Student: What are the two sequences?

Tutor: The target, a bacterial DUF177 domain-containing protein, is: MRIPSAIAPEVRETILFRIEDDPNISEISAENELRLIELAGGADSQPKRLILKGRLKFEFSCECARCLKKIIQPIVTEFESLIDLNAGTIEAKDIEAPPEEGLFKMKSSDEIDLYEELRQRVYLSIPHIIYCRSDCKGLCFICGCDLNVSECGCSRDEKDGQFSVLKKLLHDD

The starting nanobody, numbered sequentially rather than by an antibody scheme, is: QVQLQESGGGLVQPGGSLRLSCAASGSTSLIEIQGWYRQPPGKQREWVATINIFDRADYADSVKGRFAISRDNAKNTVYLQMNDLKPEDTAVYYCNAERRGRSSWGQGTQVTVSS

Structure prediction before any mutation:
């Protein structure tokens, strides 16, 4: 992706990419808008910053947090990142990969590799808890049956039993 | 906030067809899943069909081959084409949208299949 050499224009690109070594994450569509900005007062050494505005779309393979059914969760997220080109966070020069691979290399011709920033934003967008459906009933605490498909014959005492065990632990004296 | 408006319900004879529409408004840019649920008389609400942002559709077994879900992104509208309708399809049909793990629901539209 090319970096604009002036403060305007904005660069807009849609990138299709995959995260290596994670089969649970599909190909990602990243709609990116880049804007180069300068900090006030930087006369001789131009401090260069990028505002990256992105919209990511992908699918995440996981399990429902209630019924443990295997699901494919669609995810869309928007983000904004401030990238400091002068801060020496140049990951590419610390990488032993061959220069021609393009994944982590830095170019001298106003191009920047955004892979790691986009990768981090993908992982940050994944919810900690995901359900197969908004109305998922989950599993029975007693027999483990899928309450979305059937009603089990387990007693209402299952909740009281769990609570009773906890009460016994709290009242041992 | 996402607001959902259903339309297209009504009375139809067995074997007939209806198309339901669900127009979404408000903060729609981050909607991940849209779908249809129905509540038959005297029963709990049940899942019917979903479509995601990649146009992958999924259906309840009871409607596979008869119902088709689709989306028009330009209109922010999801459709449910219901063919070969049966009396057991009689229900209030609700549109659903999921945005960042939160559900939004429409007010529902009545579908009645009766001779």

Student: Where do they meet?

Tutor: The binder's CDR1 and CDR2 loops lie against target strands spanning Arg55 to Glu59 and Pro74 to Glu78, while its framework and CDR3 reach a target loop around Ser134. These structures and the binding effects, however plausible, are computed rather than measured.

Student: What does mutating serine 29 to arginine in CDR1 do?

Tutor: It is predicted to diminish binding sharply. Ser29 hydrogen-bonds through its backbone to target Arg55, and the variant finds no reliable pose. Neighbouring positive charges may be a liability in this setting.

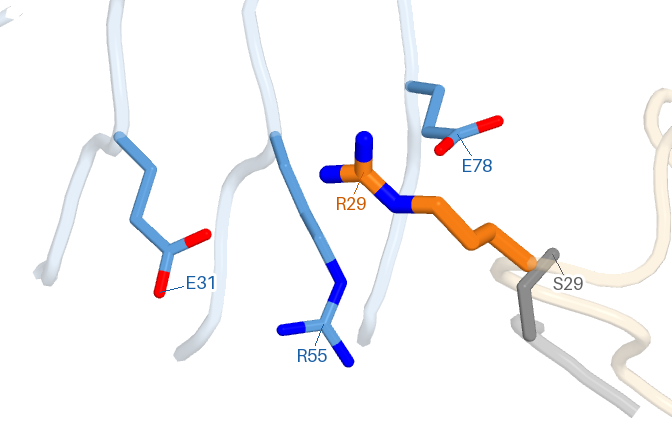
Serine 29 to arginine near target Arg55 and Glu78, with old side chains gray, new ones orange and target residues blue. Each close-up shows one of several predicted models, with close polar atoms joined by dashes; the text counts only contacts that most of the models share.

Student: And glutamate 32 to aspartate, also in CDR1?

Tutor: Predicted binding is greatly reduced. Glu32 lies along target Pro74, Ile75 and Val76, hydrogen-bonding to the Val76 backbone. Aspartate keeps the charge but may fall short, and no convincing complex emerges.

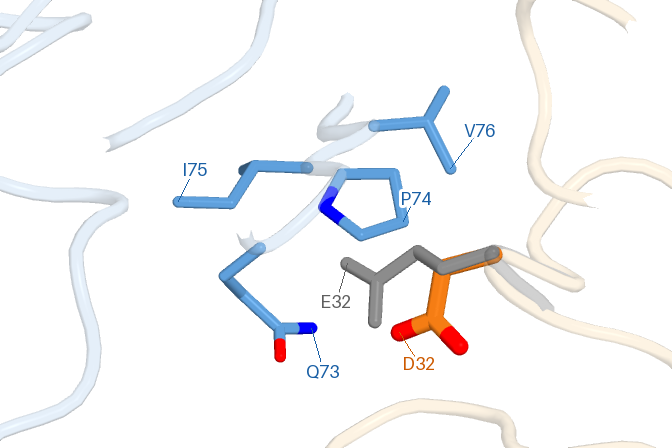
Glutamate 32 to aspartate beside target Pro74 to Val76.

Student: What about serine 29 to arginine together with three CDR3 mutations: glutamate 98 to arginine, arginine 99 to isoleucine and glycine 101 to glutamine?

Tutor: That is predicted to boost binding greatly, and becomes the current lead. Arg29 keeps the backbone bond and, though close to target Arg55, forms a salt bridge with target Glu78. Position 98 trades a bond to the target's Ser134 backbone for bonds to its Gln73 and the Tyr131 and Cys132 backbones. Gln101, unlike glycine, bonds to target Gln73 and the Tyr131 backbone, and rests against Pro127 and Ile130. Position 99 still makes no lasting contact.

Elsewhere, binder Trp105 gains target Ser134, while binder Leu30 loses Val76 and Thr77. Since Arg29 alone fares poorly, the gain probably depends on CDR3, but no single mutation can take the credit.

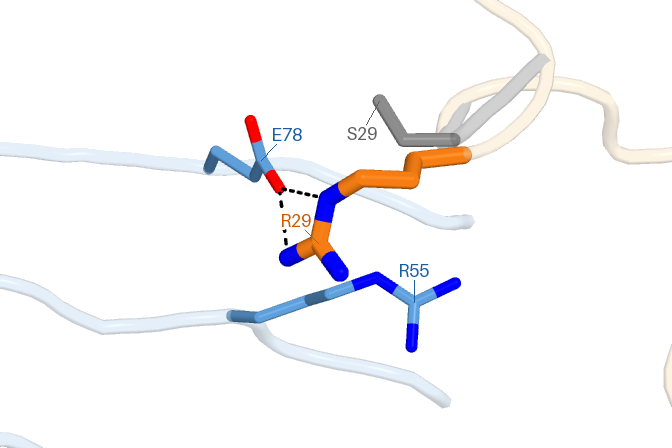
Serine 29 to arginine with target Arg55 and Glu78.

Student: From that lead, what about arginine 98 to lysine?

Tutor: Predicted binding drops steeply. Arginine's branched tip bonds to three target residues. Lysine's single amine probably cannot span them, and the pose becomes uncertain.

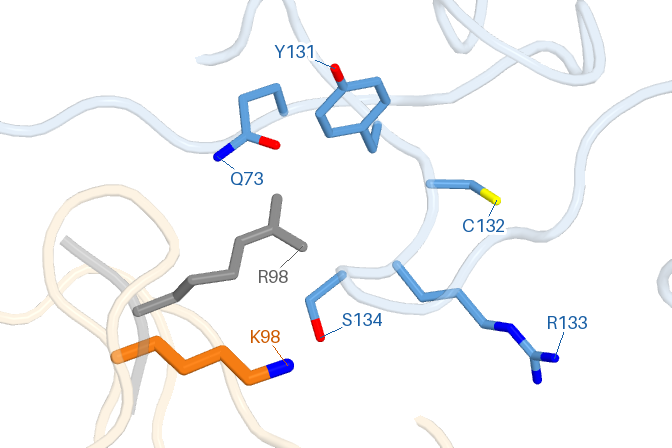
Arginine 98 to lysine near target Gln73, Tyr131 and Cys132.

Student: Isoleucine 33 to glutamate, in CDR1?

Tutor: It is predicted to impair binding. Both residues touch target Pro74, but three CDR3 hydrogen bonds to the target vanish: Arg98 to Tyr131, Gln101 to Gln73 and Ser103 to Ser134. A charge against the nonpolar proline may shift the fit.

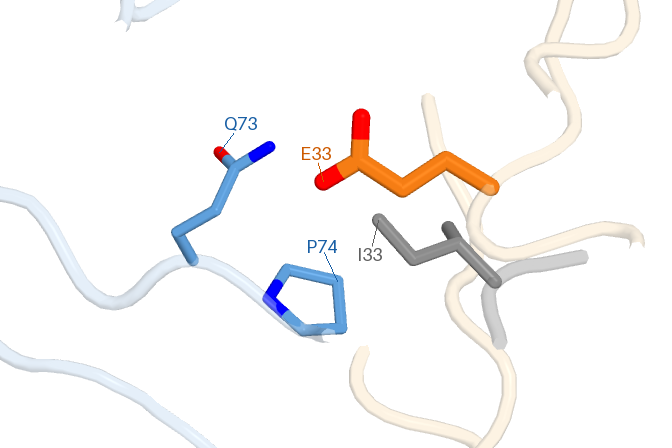
Isoleucine 33 to glutamate beside target Pro74.

Student: Suppose we combine isoleucine 33 to valine, asparagine 52 to glutamate, phenylalanine 54 to histidine and glutamine 101 to phenylalanine?

Tutor: Predicted binding is much reduced, with no dependable pose. The first three original residues all touch target Pro74, and phenylalanine cannot make Gln101's side-chain hydrogen bonds. Any of these could matter.

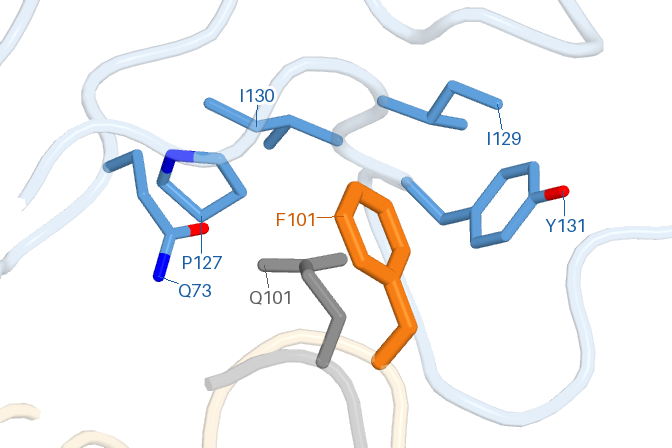
Glutamine 101 to phenylalanine near target Gln73, Pro127 and Ile130.

Student: Phenylalanine 54 to isoleucine, in CDR2?

Tutor: This is predicted to impair binding severely. The ring covers target Lys57, Phe58, Glu59 and Pro74. The variant has no settled placement, suggesting that hydrophobicity cannot replace a broad, flat surface.

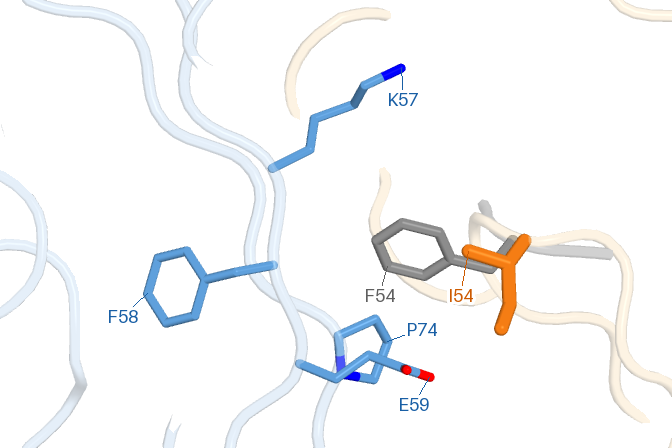
Phenylalanine 54 to isoleucine by target Lys57 to Glu59 and Pro74.

Student: How does asparagine 52 to arginine fare, in that same loop?

Tutor: Predicted binding falls a long way. Asn52 sits against target Pro74, where a long, charged side chain may not fit. No trustworthy pose results.

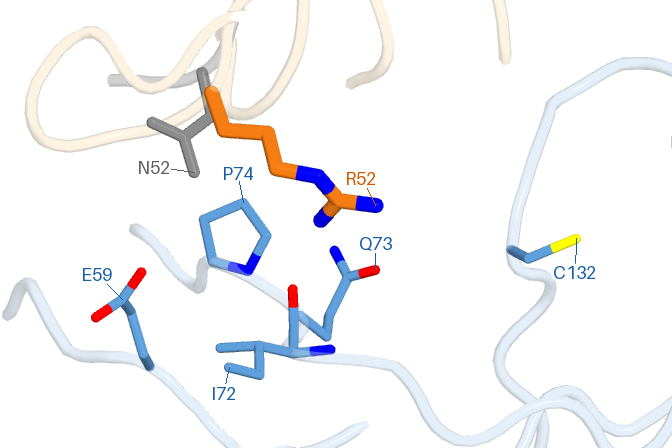
Asparagine 52 to arginine near target Glu59 and Pro74.

Student: What about isoleucine 33 to glutamine, asparagine 52 to histidine, isoleucine 53 to alanine and phenylalanine 54 to valine?

Tutor: Together they are predicted to diminish binding greatly. All four originals contact target Pro74, and Ile53 also meets Lys57 and Val76. Losing nonpolar surface may explain why the docking turns uncertain.

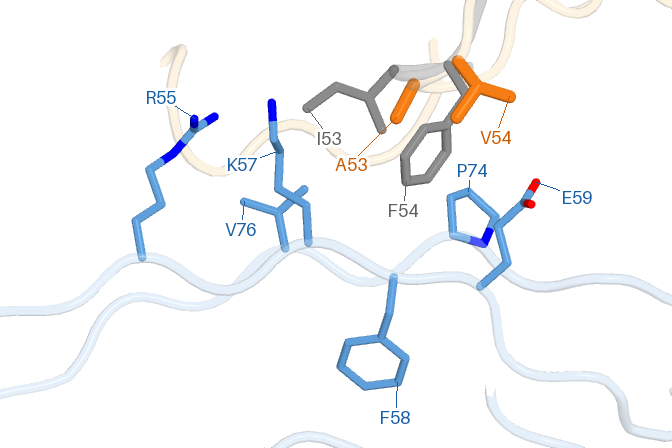
Phenylalanine 54 to valine and isoleucine 53 to alanine near target Lys57, Pro74 and Val76.

Student: Arginine 100 to aspartate, in CDR3?

Tutor: Predicted binding is heavily reduced, leaving no clear pose. Arg100 hydrogen-bonds to the backbone of Ser125 in a target helix. Aspartate is shorter and cannot donate to a backbone carbonyl, which may be why.

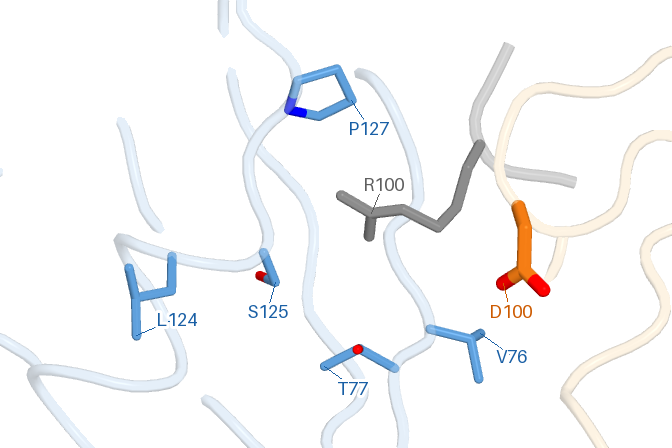
Arginine 100 to aspartate near target Ser125.

Student: And glutamate 32 to leucine, arginine 56 to tyrosine, asparagine 96 to threonine and arginine 98 to asparagine?

Tutor: The set is predicted to impair binding strongly. It replaces the partners of target Val76, Glu59, Ser134 and Tyr131, respectively, including a salt bridge from binder Arg56. Without a credible pose, the effects cannot be separated.

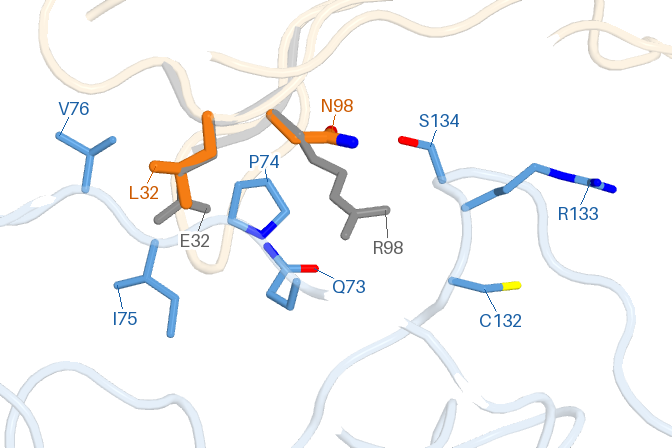
Glutamate 32 to leucine and arginine 98 to asparagine near target Gln73, Val76 and Cys132.

Student: Phenylalanine 54 to asparagine, arginine 98 to tyrosine, arginine 100 to serine and glutamine 101 to methionine?

Tutor: Predicted binding is far weaker. The CDR2 ring goes, along with three CDR3 residues that bond to the target backbone. That may loosen both patches, as the binder has no definite placement.

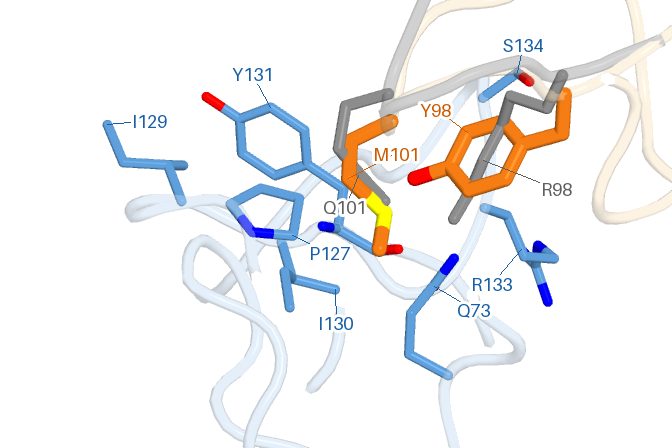
Glutamine 101 to methionine and arginine 98 to tyrosine near target Gln73, Ile130 and Tyr131.

Student: What does serine 103 to aspartate do, in CDR3?

Tutor: Predicted binding is improved, making this the current lead. Ser103 hydrogen-bonds to target Ser134, whereas Asp103 only grazes it. However, framework Tyr37 now meets target Ser134, and framework Trp47 gains a backbone hydrogen bond to target Asp135. The benefit may be indirect, through the target loop settling against the framework.

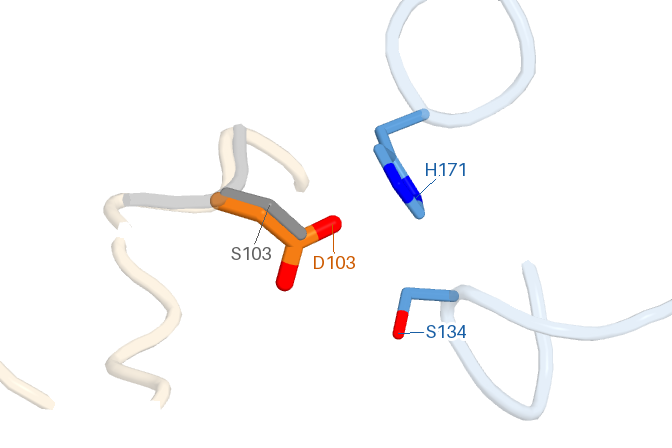
Serine 103 to aspartate with target Ser134 and His171.

Student: With Asp103 carried forward, what about arginine 29 to tyrosine?

Tutor: It is predicted to diminish binding substantially, and no firm pose remains. Tyrosine would ease the like-charge pairing with target Arg55, but cannot form the salt bridge to Glu78, which seems to matter more in this lead.

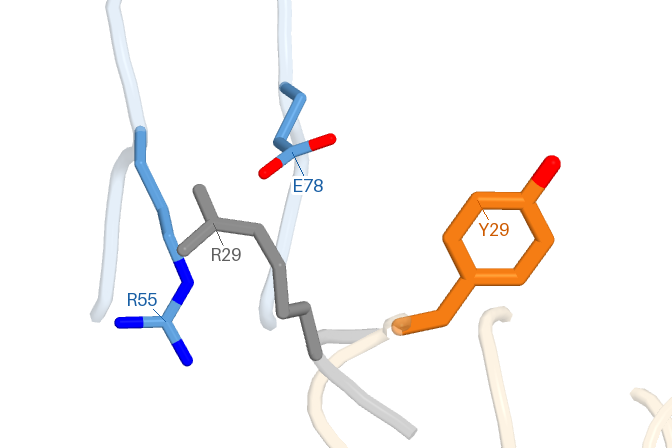
Arginine 29 to tyrosine near target Arg55 and Glu78.

Student: Glutamate 32 to valine, asparagine 52 to arginine, arginine 100 to glutamine and glutamine 101 to isoleucine?

Tutor: Predicted binding is sharply reduced, and the pose is unresolved. Hydrogen bonds to the target's Val76, Ser125 and Tyr131 backbones are at stake, and Arg52 is already unfavorable alone in the previous lead.

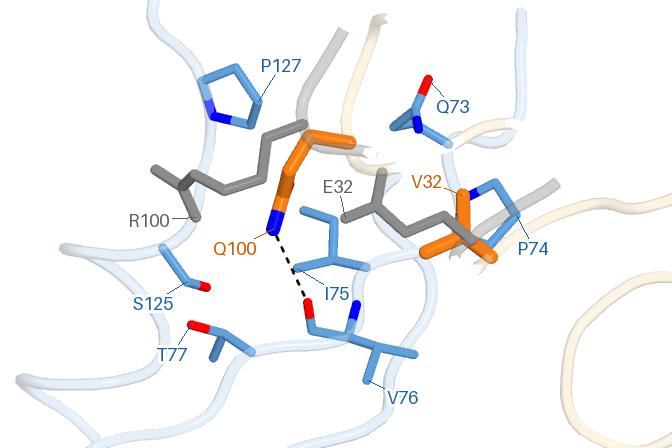
Glutamate 32 to valine and arginine 100 to glutamine near target Val76 and Ser125.

Student: Leucine 30 to histidine, glutamate 32 to valine, arginine 98 to leucine and glutamine 101 to phenylalanine?

Tutor: These are predicted to impair binding greatly, yielding no reliable complex. Leu30 rests on target Glu78, while the other three originals bond to the target backbone at Val76 or Tyr131. Their nonpolar replacements probably leave those groups without partners.

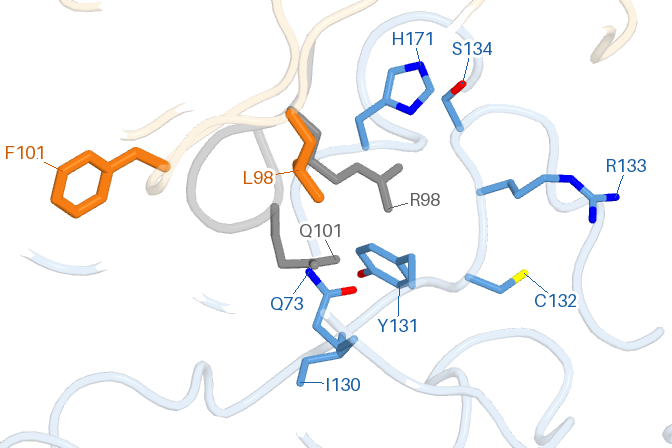
Glutamine 101 to phenylalanine and arginine 98 to leucine near target Tyr131 and Arg133.

Student: Phenylalanine 54 to aspartate?

Tutor: Predicted binding suffers badly, with the placement in doubt. Aspartate gives up the ring's coverage of target Lys57 to Glu59 and Pro74, and may be repelled by Glu59. As with isoleucine, lost surface is a likely cause.

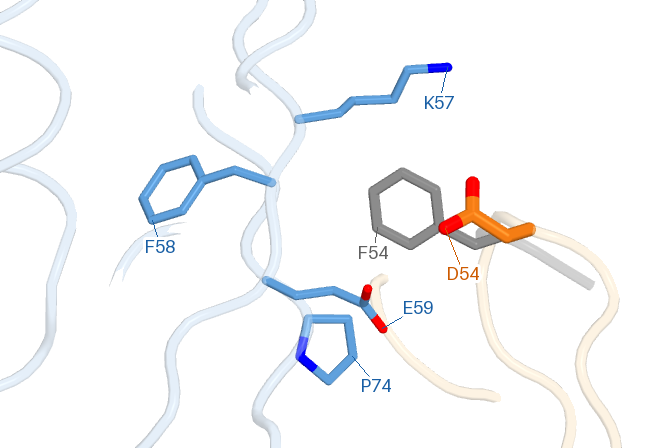
Phenylalanine 54 to aspartate by target Lys57, Glu59 and Pro74.

Student: And asparagine 52 to threonine?

Tutor: It is predicted to boost binding, and becomes the current lead. Thr52 touches target Pro74 as asparagine does, while binder Ile53 loses that contact. The contacts don't explain the gain, though a compact side chain bearing a methyl may suit the proline.

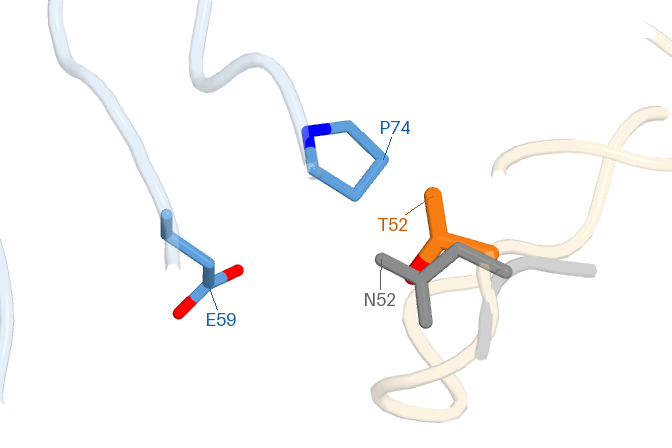
Asparagine 52 to threonine with target Glu59 and Pro74.

Student: Which design comes out best?

Tutor: That one, carrying Arg29, Thr52, Arg98, Ile99, Gln101 and Asp103. Its interface is modelled confidently, and its predicted binding is greatly improved over the start: QVQLQESGGGLVQPGGSLRLSCAASGSTRLIEIQGWYRQPPGKQREWVATITIFDRADYADSVKGRFAISRDNAKNTVYLQMNDLKPEDTAVYYCNARIRQRDSWGQGTQVTVSS

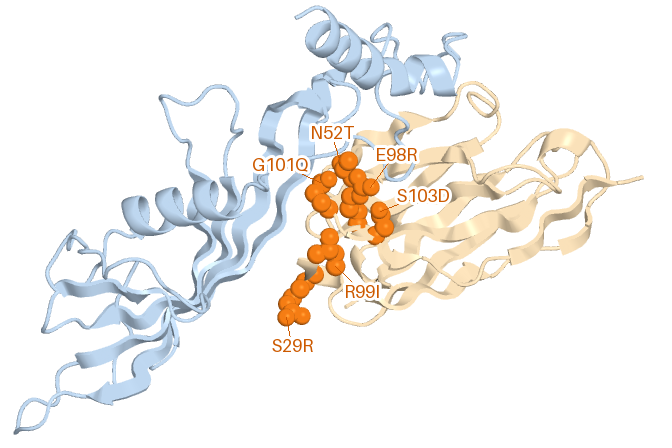
The final complex, with the target pale blue, the binder pale orange and mutated side chains as orange spheres.

Student: So what does this target want from a binder?

Tutor: Around target Pro74, the predictions favor nonpolar isoleucine at binder position 33, compact threonine at 52 and a phenylalanine ring at 54. They favor long polar side chains that reach the target backbone: Glu32 to Val76, Arg100 to Ser125, and Arg98 and Gln101 to Tyr131, although Gln101's role is never isolated. Arg29 pairs with target Glu78, but is favored only alongside the remodelled CDR3. Aspartate suits binder position 103, perhaps by letting framework Tyr37 and Trp47 hold the target's Ser134 loop.

They disfavor glutamate at 33, arginine at 52, losing the ring at 54 and reversing the charge at 100. Even aspartate at 32 and lysine at 98 are predicted to diminish binding greatly, so reach and shape seem to matter as well as charge.